# Fitting a helical minibinder to a Lactobacillaceae phospholipid-binding protein

A surface that mixes nonpolar side chains with acids and amides poses a double problem. A binder has to cover the nonpolar groups while leaving their polar neighbors with hydrogen-bonding partners or access to water. The target here, a PBP family phospholipid-binding protein from Lactobacillaceae, has such a surface, and the binder is a 78-residue minibinder. All structures and verdicts on binding below come from computation, not measurement.

Target sequence: MMKINVPLEKGYLADQYAKYAPATQKIDGYPSQSFPIEITNLPVDTRFLAWTLVDFDSIPVMGFTYIHWIAANYPVLGSEALIPANLAQEGENFTRGQNSLYSQYVDVDNPQIINNYIGPMPPDKDHNYTLTVYALKQALPLPDGFFLNELRQATHNQPVVLEKMSIDILARS

Starting binder sequence: MTDEELEELARLAQRKISARANADFLIANYKRGRASRRLVVRGMQEILRDFPELEAEFREKFAEEGLGEVFDEVIASR

Predicted starting complex, target first:
């Protein structure tokens, strides 16, 4: 069974990836530096990863879930992988999806943050952010700019998915 | 210096910050029994391929954490 680790400080996602990141690590006020993700006990035949980072605790605040990061087709070898710090801005050779800044109701048009990671910024209280990792037998047929519904269609009840595992990541207000 | 050149220097500086964050993360997970020695050695070899100038810094960091022999393997199997 996959085990997923992320950088925690006193039980919270480290500040540099979230609300209290330095200004030099924000783009248009959004934390833009993605946290590293370590995955161990990958199923045999895993060749790619996909993942989603979603805030369900946003529902009482704004009426819907908030998508912070979706990515696919990150290549892996063996039973362990490191998704490195700041893959979102520095990374290559994976497929980038659209987060919730892709919206007619938000005055943001910067693809550097819409096609990418935006860090937790819980406005009212500490929020749990749900990270879901998919261990994949092969690459998904998803283009850059894909949406979460397309990831769901490519993975739901599909044999390409060897394992799916979620953890909650607490981010402080 | 052009604005383009300044931006490239800033991106390089950020990549080194990210490299240090990756090293800290690998060490922390290894010490907690959550990462294998193989993952730490391979991860550090990849970092040092991109940033060989950070070798002395990382040797000291690993030594401070009691992991000097792990870092010796990083270098020896490179």
């Amino acid at each position: 069974m996959m085990k997923i680790n992320v950088p925690l400080e006193k039980g919270y996602l480290a500040d540099q990836y979230a609300k209290y990141a330095p200004a030099t690590q924000k783009i248009d006020g959004y934390p833009s530096q993605s946290f590293p993700i370590e995955i161990t006990n990958l199923p045999v035949d895993t060749r790619f990863l996909a993942w989603t980072l979603v805030d369900f605790d946003s529902i009482p605040v704004m009426g819907f879930t908030y998508i912070h990061w979706i990515a696919a087709n990150y290549p892996v070898l063996g039973s362990e992988a490191l998704i490195p710090a700041n893959l979102a801005q520095e990374g290559e050779n994976f497929t980038r999806g659209q987060n919730s800044l892709y919206s007619q109701y938000v005055d943001v048009d910067n693809p550097q943050i819409i096609n990418n990671y935006i860090g937790p910024m819980p406005p009212d209280k500490d929020h749990n952010y749900t990270l879901t990792v998919y261990a994949l037998k092969q690459a998904l047929p998803l283009p850059d700019g894909f949406f979460l519904n397309e990831l769901r269609q490519a993975t739901h009840n599909q044999p390409v998915v060897l394992e799916k595992m979620s953890i909650d990541i607490l981010a402080r207000s | 210096m052009t604005d383009e050149e300044l931006e490239e220097l800033a991106r390089l500086a950020q990549r080194k910050i990210s490299a240090r964050a990756n090293a800290d993360f690998l060490i922390a997970n290894y010490k907690r029994g959550r990462a294998s020695r193989r993952l730490v050695v391979r991860g550090m070899q990849e970092i040092l391929r991109d940033f060989p100038e950070l070798e002395a810094e990382f040797r000291e960091k690993f030594a401070e954490e009691g992991l000097g022999e792990v870092f010796d393997e990083v270098i020896a199997s490179r």

The site is built largely from strands and loops. Target residues V6, P7, P36, I37, L82, P84 and A85 supply nonpolar surface, interspersed with the amides N5 and Q33 and the acids E38, E80 and E90. The binder meets them with its first helix, the following loop and part of its second helix. Each candidate makes one swap in the parent sequence, meaning the best design so far, and is judged against it.

## N29S

Binder N29, in the first helix, lies against target E38 and hydrogen-bonds to it. Changing it to serine makes predicted binding much stronger, and N29S enters the parent sequence.

S29 keeps the hydrogen bond without pressing against the glutamate. Elsewhere, binder L39 gains contact with target A81, while binder S18 and F25 stop packing against target A85 and I37, respectively. A shorter donor may satisfy the acid with less crowding, although this mixed exchange of contacts does not fully explain so large a gain.

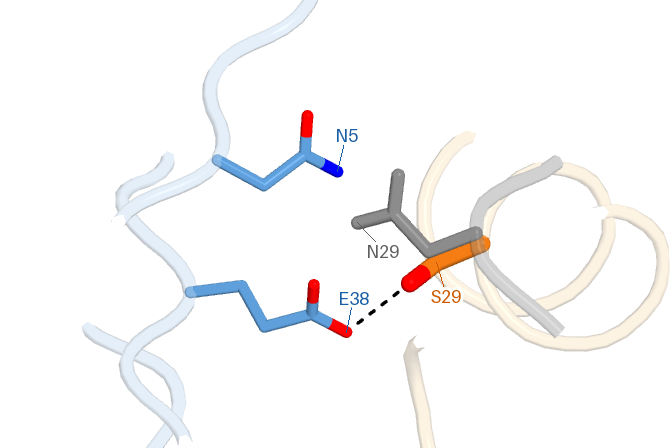
N29S beside target N5 and E38, with the old side chain in gray, the new one in orange and target residues in blue. Each close-up shows one of several predicted models, with close polar atoms joined by dashes; the text goes by what most predictions agree on, which may be fewer bonds.

## Q14T

Binder Q14, earlier in the same helix, now only grazes target T24, Q25, Q33, N86 and E90. The calculation strongly disfavors threonine here, so the parent keeps Q14.

T14 retains just the faint contacts with N86 and E90, and binder L39 loses its contact with target A81. Threonine may be too short to reach across this polar area, but such light contacts are a thin explanation for the size of the loss.

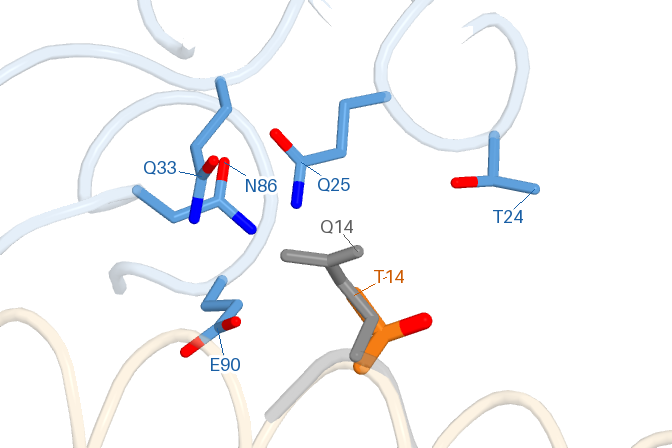
Q14T with target T24, Q25, Q33, N86 and E90.

## A35V

In the binder's loop, A35 makes only slight contact with target E38. With valine in its place the modelled interaction gets stronger, and the swap is carried forward.

V35 packs against E38. Binder S29 also gains a hydrogen bond to target N5, while binder F25 gives up contact with target L82. A glutamate has nonpolar carbons between its backbone and its charge, and valine's added methyl groups plausibly cover some of that surface.

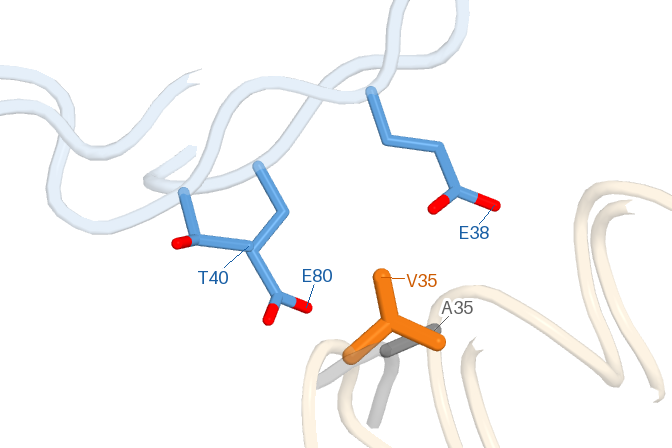
A35V near target E38, T40 and E80.

## N22S

Binder N22, in the first helix, rests on target P84 and A85 and hydrogen-bonds to the backbone of A85. Serine brings a large predicted loss, and the parent is unchanged.

The candidate has no reliable docked arrangement, so its contacts cannot be read. Serine can still form hydrogen bonds, but it probably offers too little bulk to fill the space beside the target's proline and alanine.

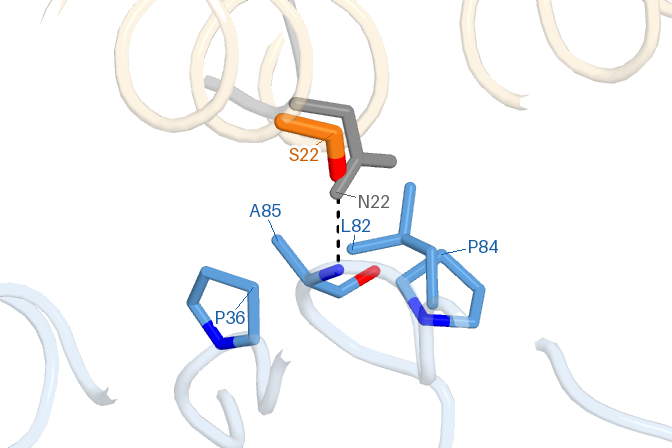
N22S among target P36, L82, P84 and A85.

## V35K

The loop valine at binder position 35 sits against target E38, and this candidate makes it a lysine. Predicted binding is far weaker, so V35 stays.

The calculation cannot place this binder with confidence. Lysine could in principle pair with the nearby acid, but a long, flexible, well-hydrated side chain may be a poor substitute for a compact packing group. Opposite charges alone do not guarantee a better interface.

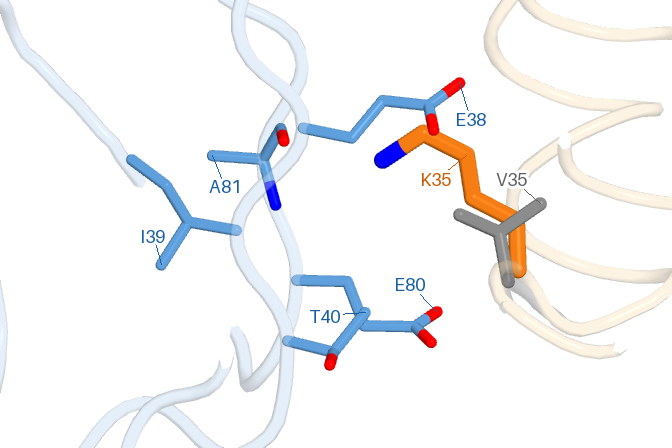
V35K laid onto the parent's pose, with target E38, I39, T40, E80 and A81.

## Q14M

Binder Q14 lightly brushes target Q25, Q33, N86 and E90 in the current parent. Methionine, of similar length but nonpolar, is heavily disfavored by the calculation and is not kept.

M14 does pack against target Q25 and Q33, but binder S18 loses its hydrogen bond to target E90. Length alone is evidently not enough. The extra packing may be poor compensation for removing an amide from polar surroundings and disturbing a neighboring bond.

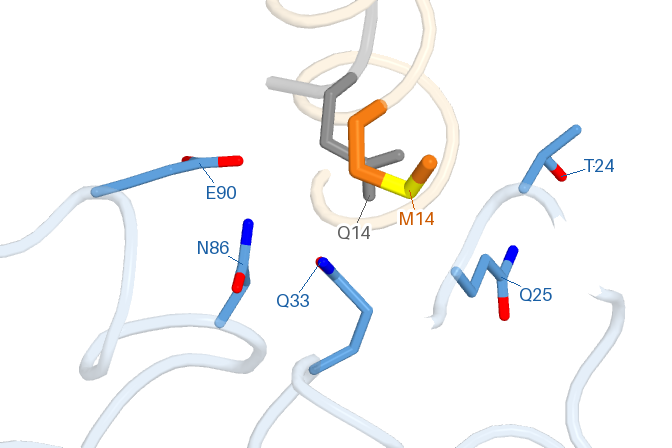
Q14M with target T24, Q25, Q33, N86 and E90.

## N22T

This swap puts threonine in place of binder N22, which contacts target P84 and A85 and bonds to the A85 backbone. The result is a predicted gain, and T22 joins the parent sequence.

T22 preserves the backbone hydrogen bond and packs against target L82 and P84, while binder F25 recovers contact with target I37. Serine and threonine both carry a hydroxyl but differ by a methyl group. Together with asparagine, they suggest that this position needs a hydrogen-bonding group plus enough bulk to meet the nonpolar surface around it.

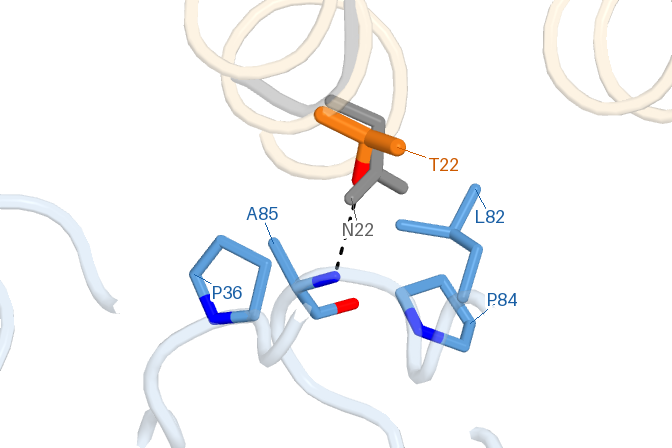
N22T among target P36, L82, P84 and A85.

## S18V

Binder S18, a helical turn from T22, touches target A85 and hydrogen-bonds to target E90. When it becomes valine, the modelled interaction weakens sharply, and the parent retains serine.

No trustworthy pose emerges. Valine has no hydroxyl to offer E90, and its branched side chain may crowd A85; either could account for the loss.

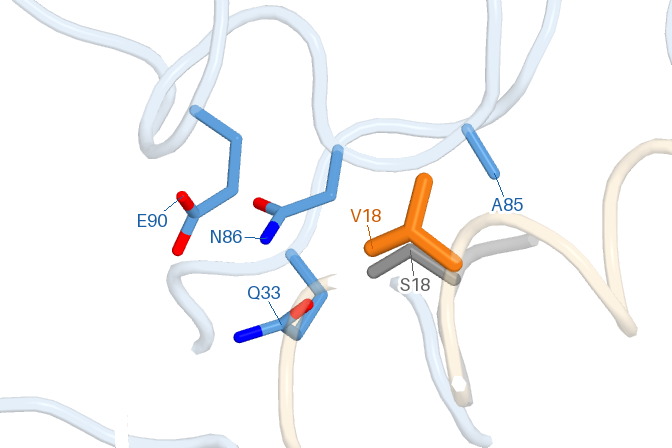
S18V near target Q33, A85, N86 and E90.

## F25V

Binder F25 projects from the first helix onto a broad patch formed by target N5, V6, P7, P36, I37 and E38. A large predicted loss follows the swap to valine, which is discarded.

The binder's placement becomes uncertain. Although valine is hydrophobic, it is probably much too short to span the two stretches of target chain that the phenyl ring touches at once.

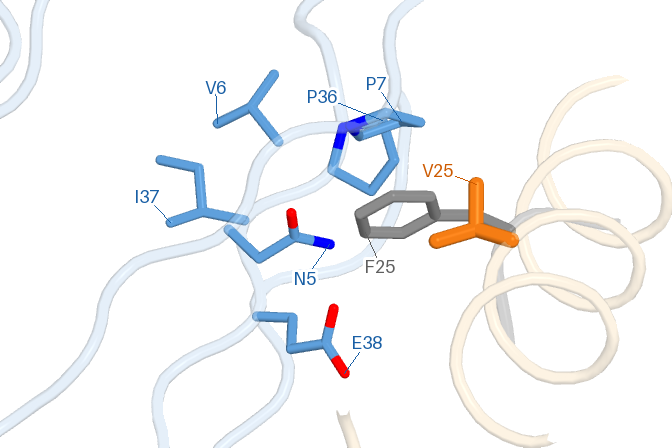
F25V facing target N5, V6, P7, P36, I37 and E38.

## L39F

In the binder's second helix, L39 lies against target E80 and A81. Phenylalanine makes predicted binding much weaker, leaving L39 in the parent.

F39 keeps both contacts and also reaches target L82, but the backbone of binder S36 loses its hydrogen bond to target E80. The larger ring may nudge the adjacent loop out of position, so that added packing comes at the cost of polar fit.

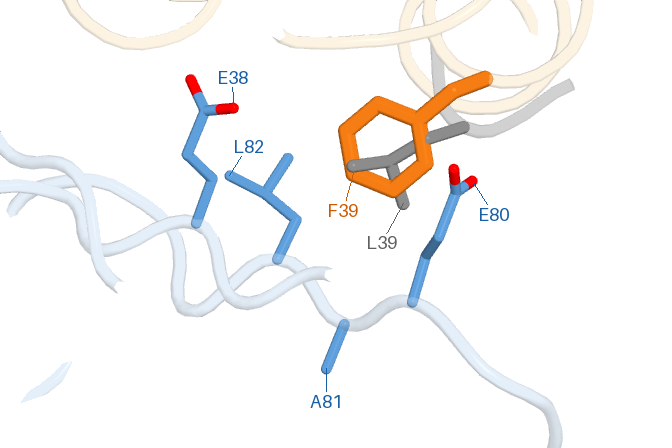
L39F beside target E38, E80, A81 and L82.

## Q14L

In the present parent, binder Q14 hydrogen-bonds to target Q33. Replacing it with leucine greatly weakens the modelled interaction, and glutamine remains.

L14 makes no persistent contact with the target. Binder F25 also loses target I37, and the binder S36 backbone loses its bond to target E80. Taken with threonine and methionine, this suggests that position 14 benefits from both reach and a polar tip, a combination none of these replacements offers.

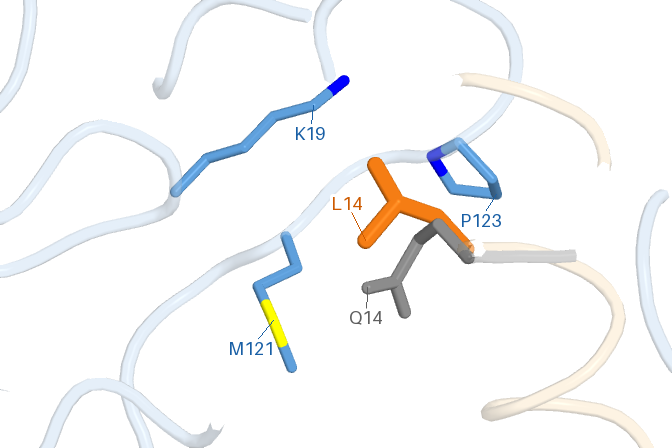
Q14L with the parent binder laid onto the candidate's pose, showing target K19, M121 and P123.

## F25W

Tryptophan is tried next in place of binder F25, whose ring covers target N5 through P7 and P36 through E38. The calculation disfavors it by a wide margin, and F25 is retained.

The candidate does not settle into a convincing complex. Aromatic character is therefore not sufficient: the larger, fused ring may not fit the space that a phenyl ring occupies.

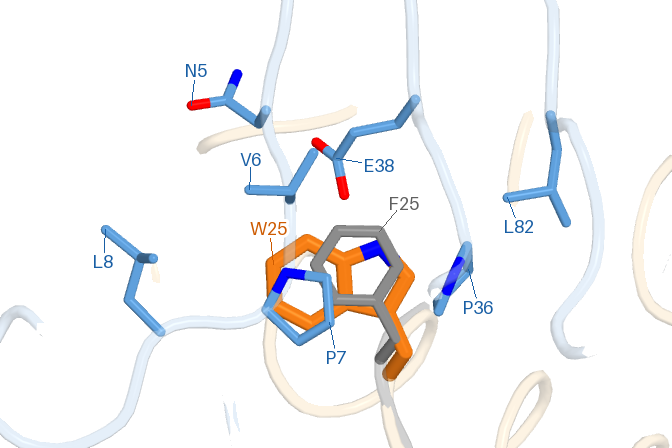
F25W with target N5, V6, P7, L8, P36, E38 and L82.

## S29E

Binder S29 now hydrogen-bonds to both N5 and E38 of the target. With glutamate here, predicted binding is weaker, so the parent keeps serine.

E29 packs against target E38, bringing two negative charges close together, and the serine's hydrogen bonds are gone. Binder F25 regains target L82, but the binder S36 backbone no longer bonds to target E80. Repulsion and the loss of a donor are the likely causes.

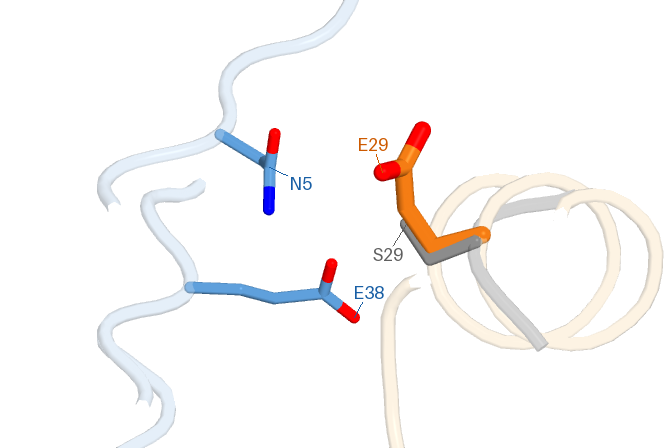
S29E beside target N5 and E38.

## G43R

Binder G43, in the second helix, makes only glancing contact with target L82. Arginine produces a large predicted loss and is not carried forward.

The binder shifts on the target, and R43 forms a salt bridge with target D144, outside the original site. Binder Q14 loses its bond to target Q33, while binder T22 and F25 lose contact with target L82 and I37, respectively. The original arrangement may have no room for arginine, and the new ion pair apparently cannot repay what is given up.

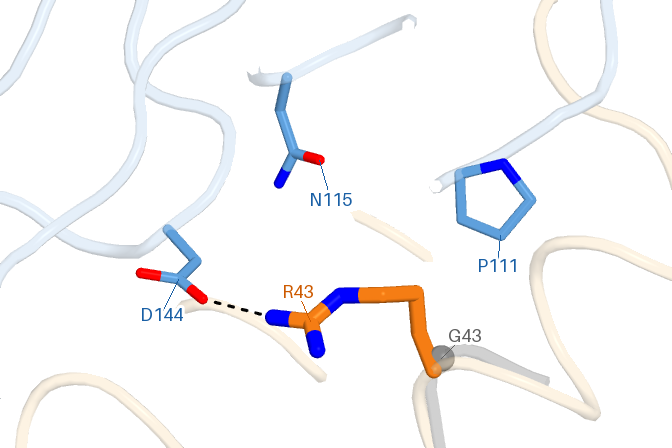
G43R with the parent binder laid onto the candidate's pose, showing target P111, N115 and D144.

## R15I

Binder R15, in the first helix, rests against target E90. Swapping it for isoleucine leaves the modelled interaction far weaker, and R15 stays.

The calculation finds no dependable binding geometry. Although the parent's contact is packing rather than a defined salt bridge, arginine's reach and positive charge probably suit this acidic neighbor, and isoleucine has neither.

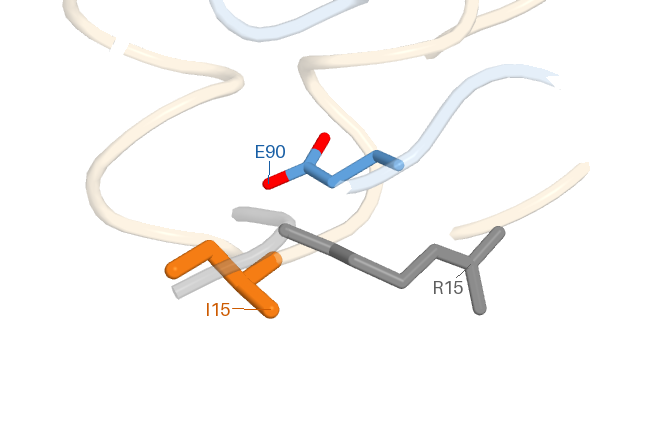
R15I laid onto the parent's pose beside target E90.

## F25Q

Here glutamine replaces binder F25 on the patch that includes target V6, P7, P36 and I37. Predicted binding drops steeply, and the parent is unchanged.

The position of the bound candidate is unresolved. An amide might suit target N5 or E38, but a flexible polar chain probably cannot replace a flat nonpolar face against the prolines and their neighbors.

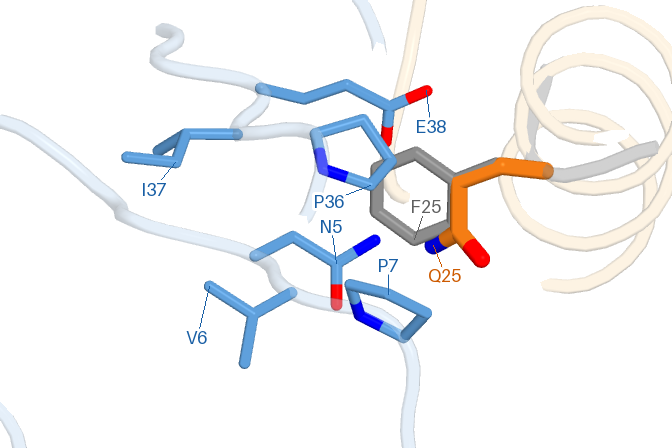
F25Q laid onto the parent's pose, with target N5, V6, P7, P36, I37 and E38.

## F25L

Leucine offers an aliphatic alternative to binder F25 against the same target patch, N5 through P7 and P36 through E38. It is strongly disfavored by the calculation, so phenylalanine stays.

Again there is no credible pose to inspect. Smaller, larger and polar replacements all give predicted losses, which points to a need for the particular size and flat shape of the phenyl ring.

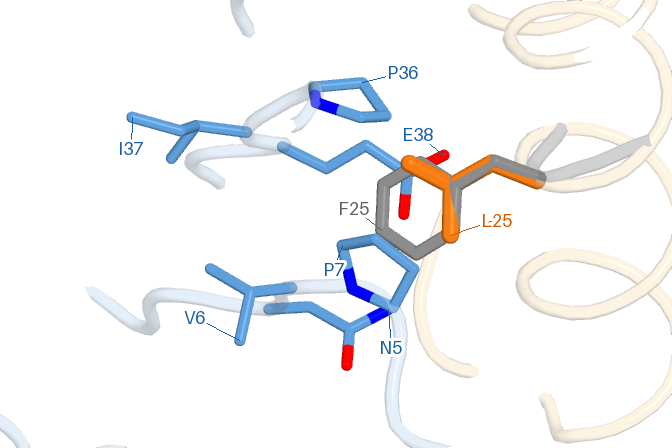
F25L laid onto the parent's pose, with target N5, V6, P7, P36, I37 and E38.

## The resulting design

The best design overall combines N29S, A35V and N22T. Its interface is modelled with confidence, and its predicted binding is much stronger than that of the starting design.

Final binder sequence: MTDEELEELARLAQRKISARATADFLIASYKRGRVSRRLVVRGMQEILRDFPELEAEFREKFAEEGLGEVFDEVIASR

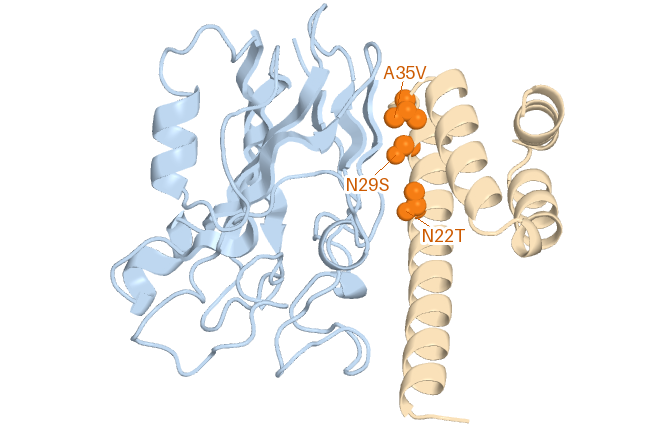
The whole final complex, with the target in pale blue, the binder in pale orange and the side chains that differ from the start as orange spheres.

## What this target wants from a binder

The predictions favor a phenylalanine at binder position 25, lying across the target patch around P7 and P36, with small hydroxyl-bearing residues nearby along the helix. Binder S18 bonds to target E90, T22 bonds to the target A85 backbone while packing against L82 and P84, and S29 bonds to target N5 and E38. Longer polar side chains are favored toward the start of this face, with binder Q14 reaching target Q33 and R15 lying against target E90.

Beyond the first helix, the calculation prefers moderate nonpolar bulk: binder V35 against target E38, and binder L39 against target E80 and A81. The model also has binder L26 on target L82, R34 on target N5, and S36 and R42 bonding to target E80, though no swap tests these positions.

The predictions argue against replacing the phenyl ring at binder position 25, putting nonpolar residues at 14, 15 or 18, shortening 14, shrinking 22 to serine, or placing an acid at 29. They also disfavor lysine at 35, phenylalanine at 39 and arginine at 43. The favored swaps are modest changes that preserve or add hydrogen bonds while adjusting the fit around them.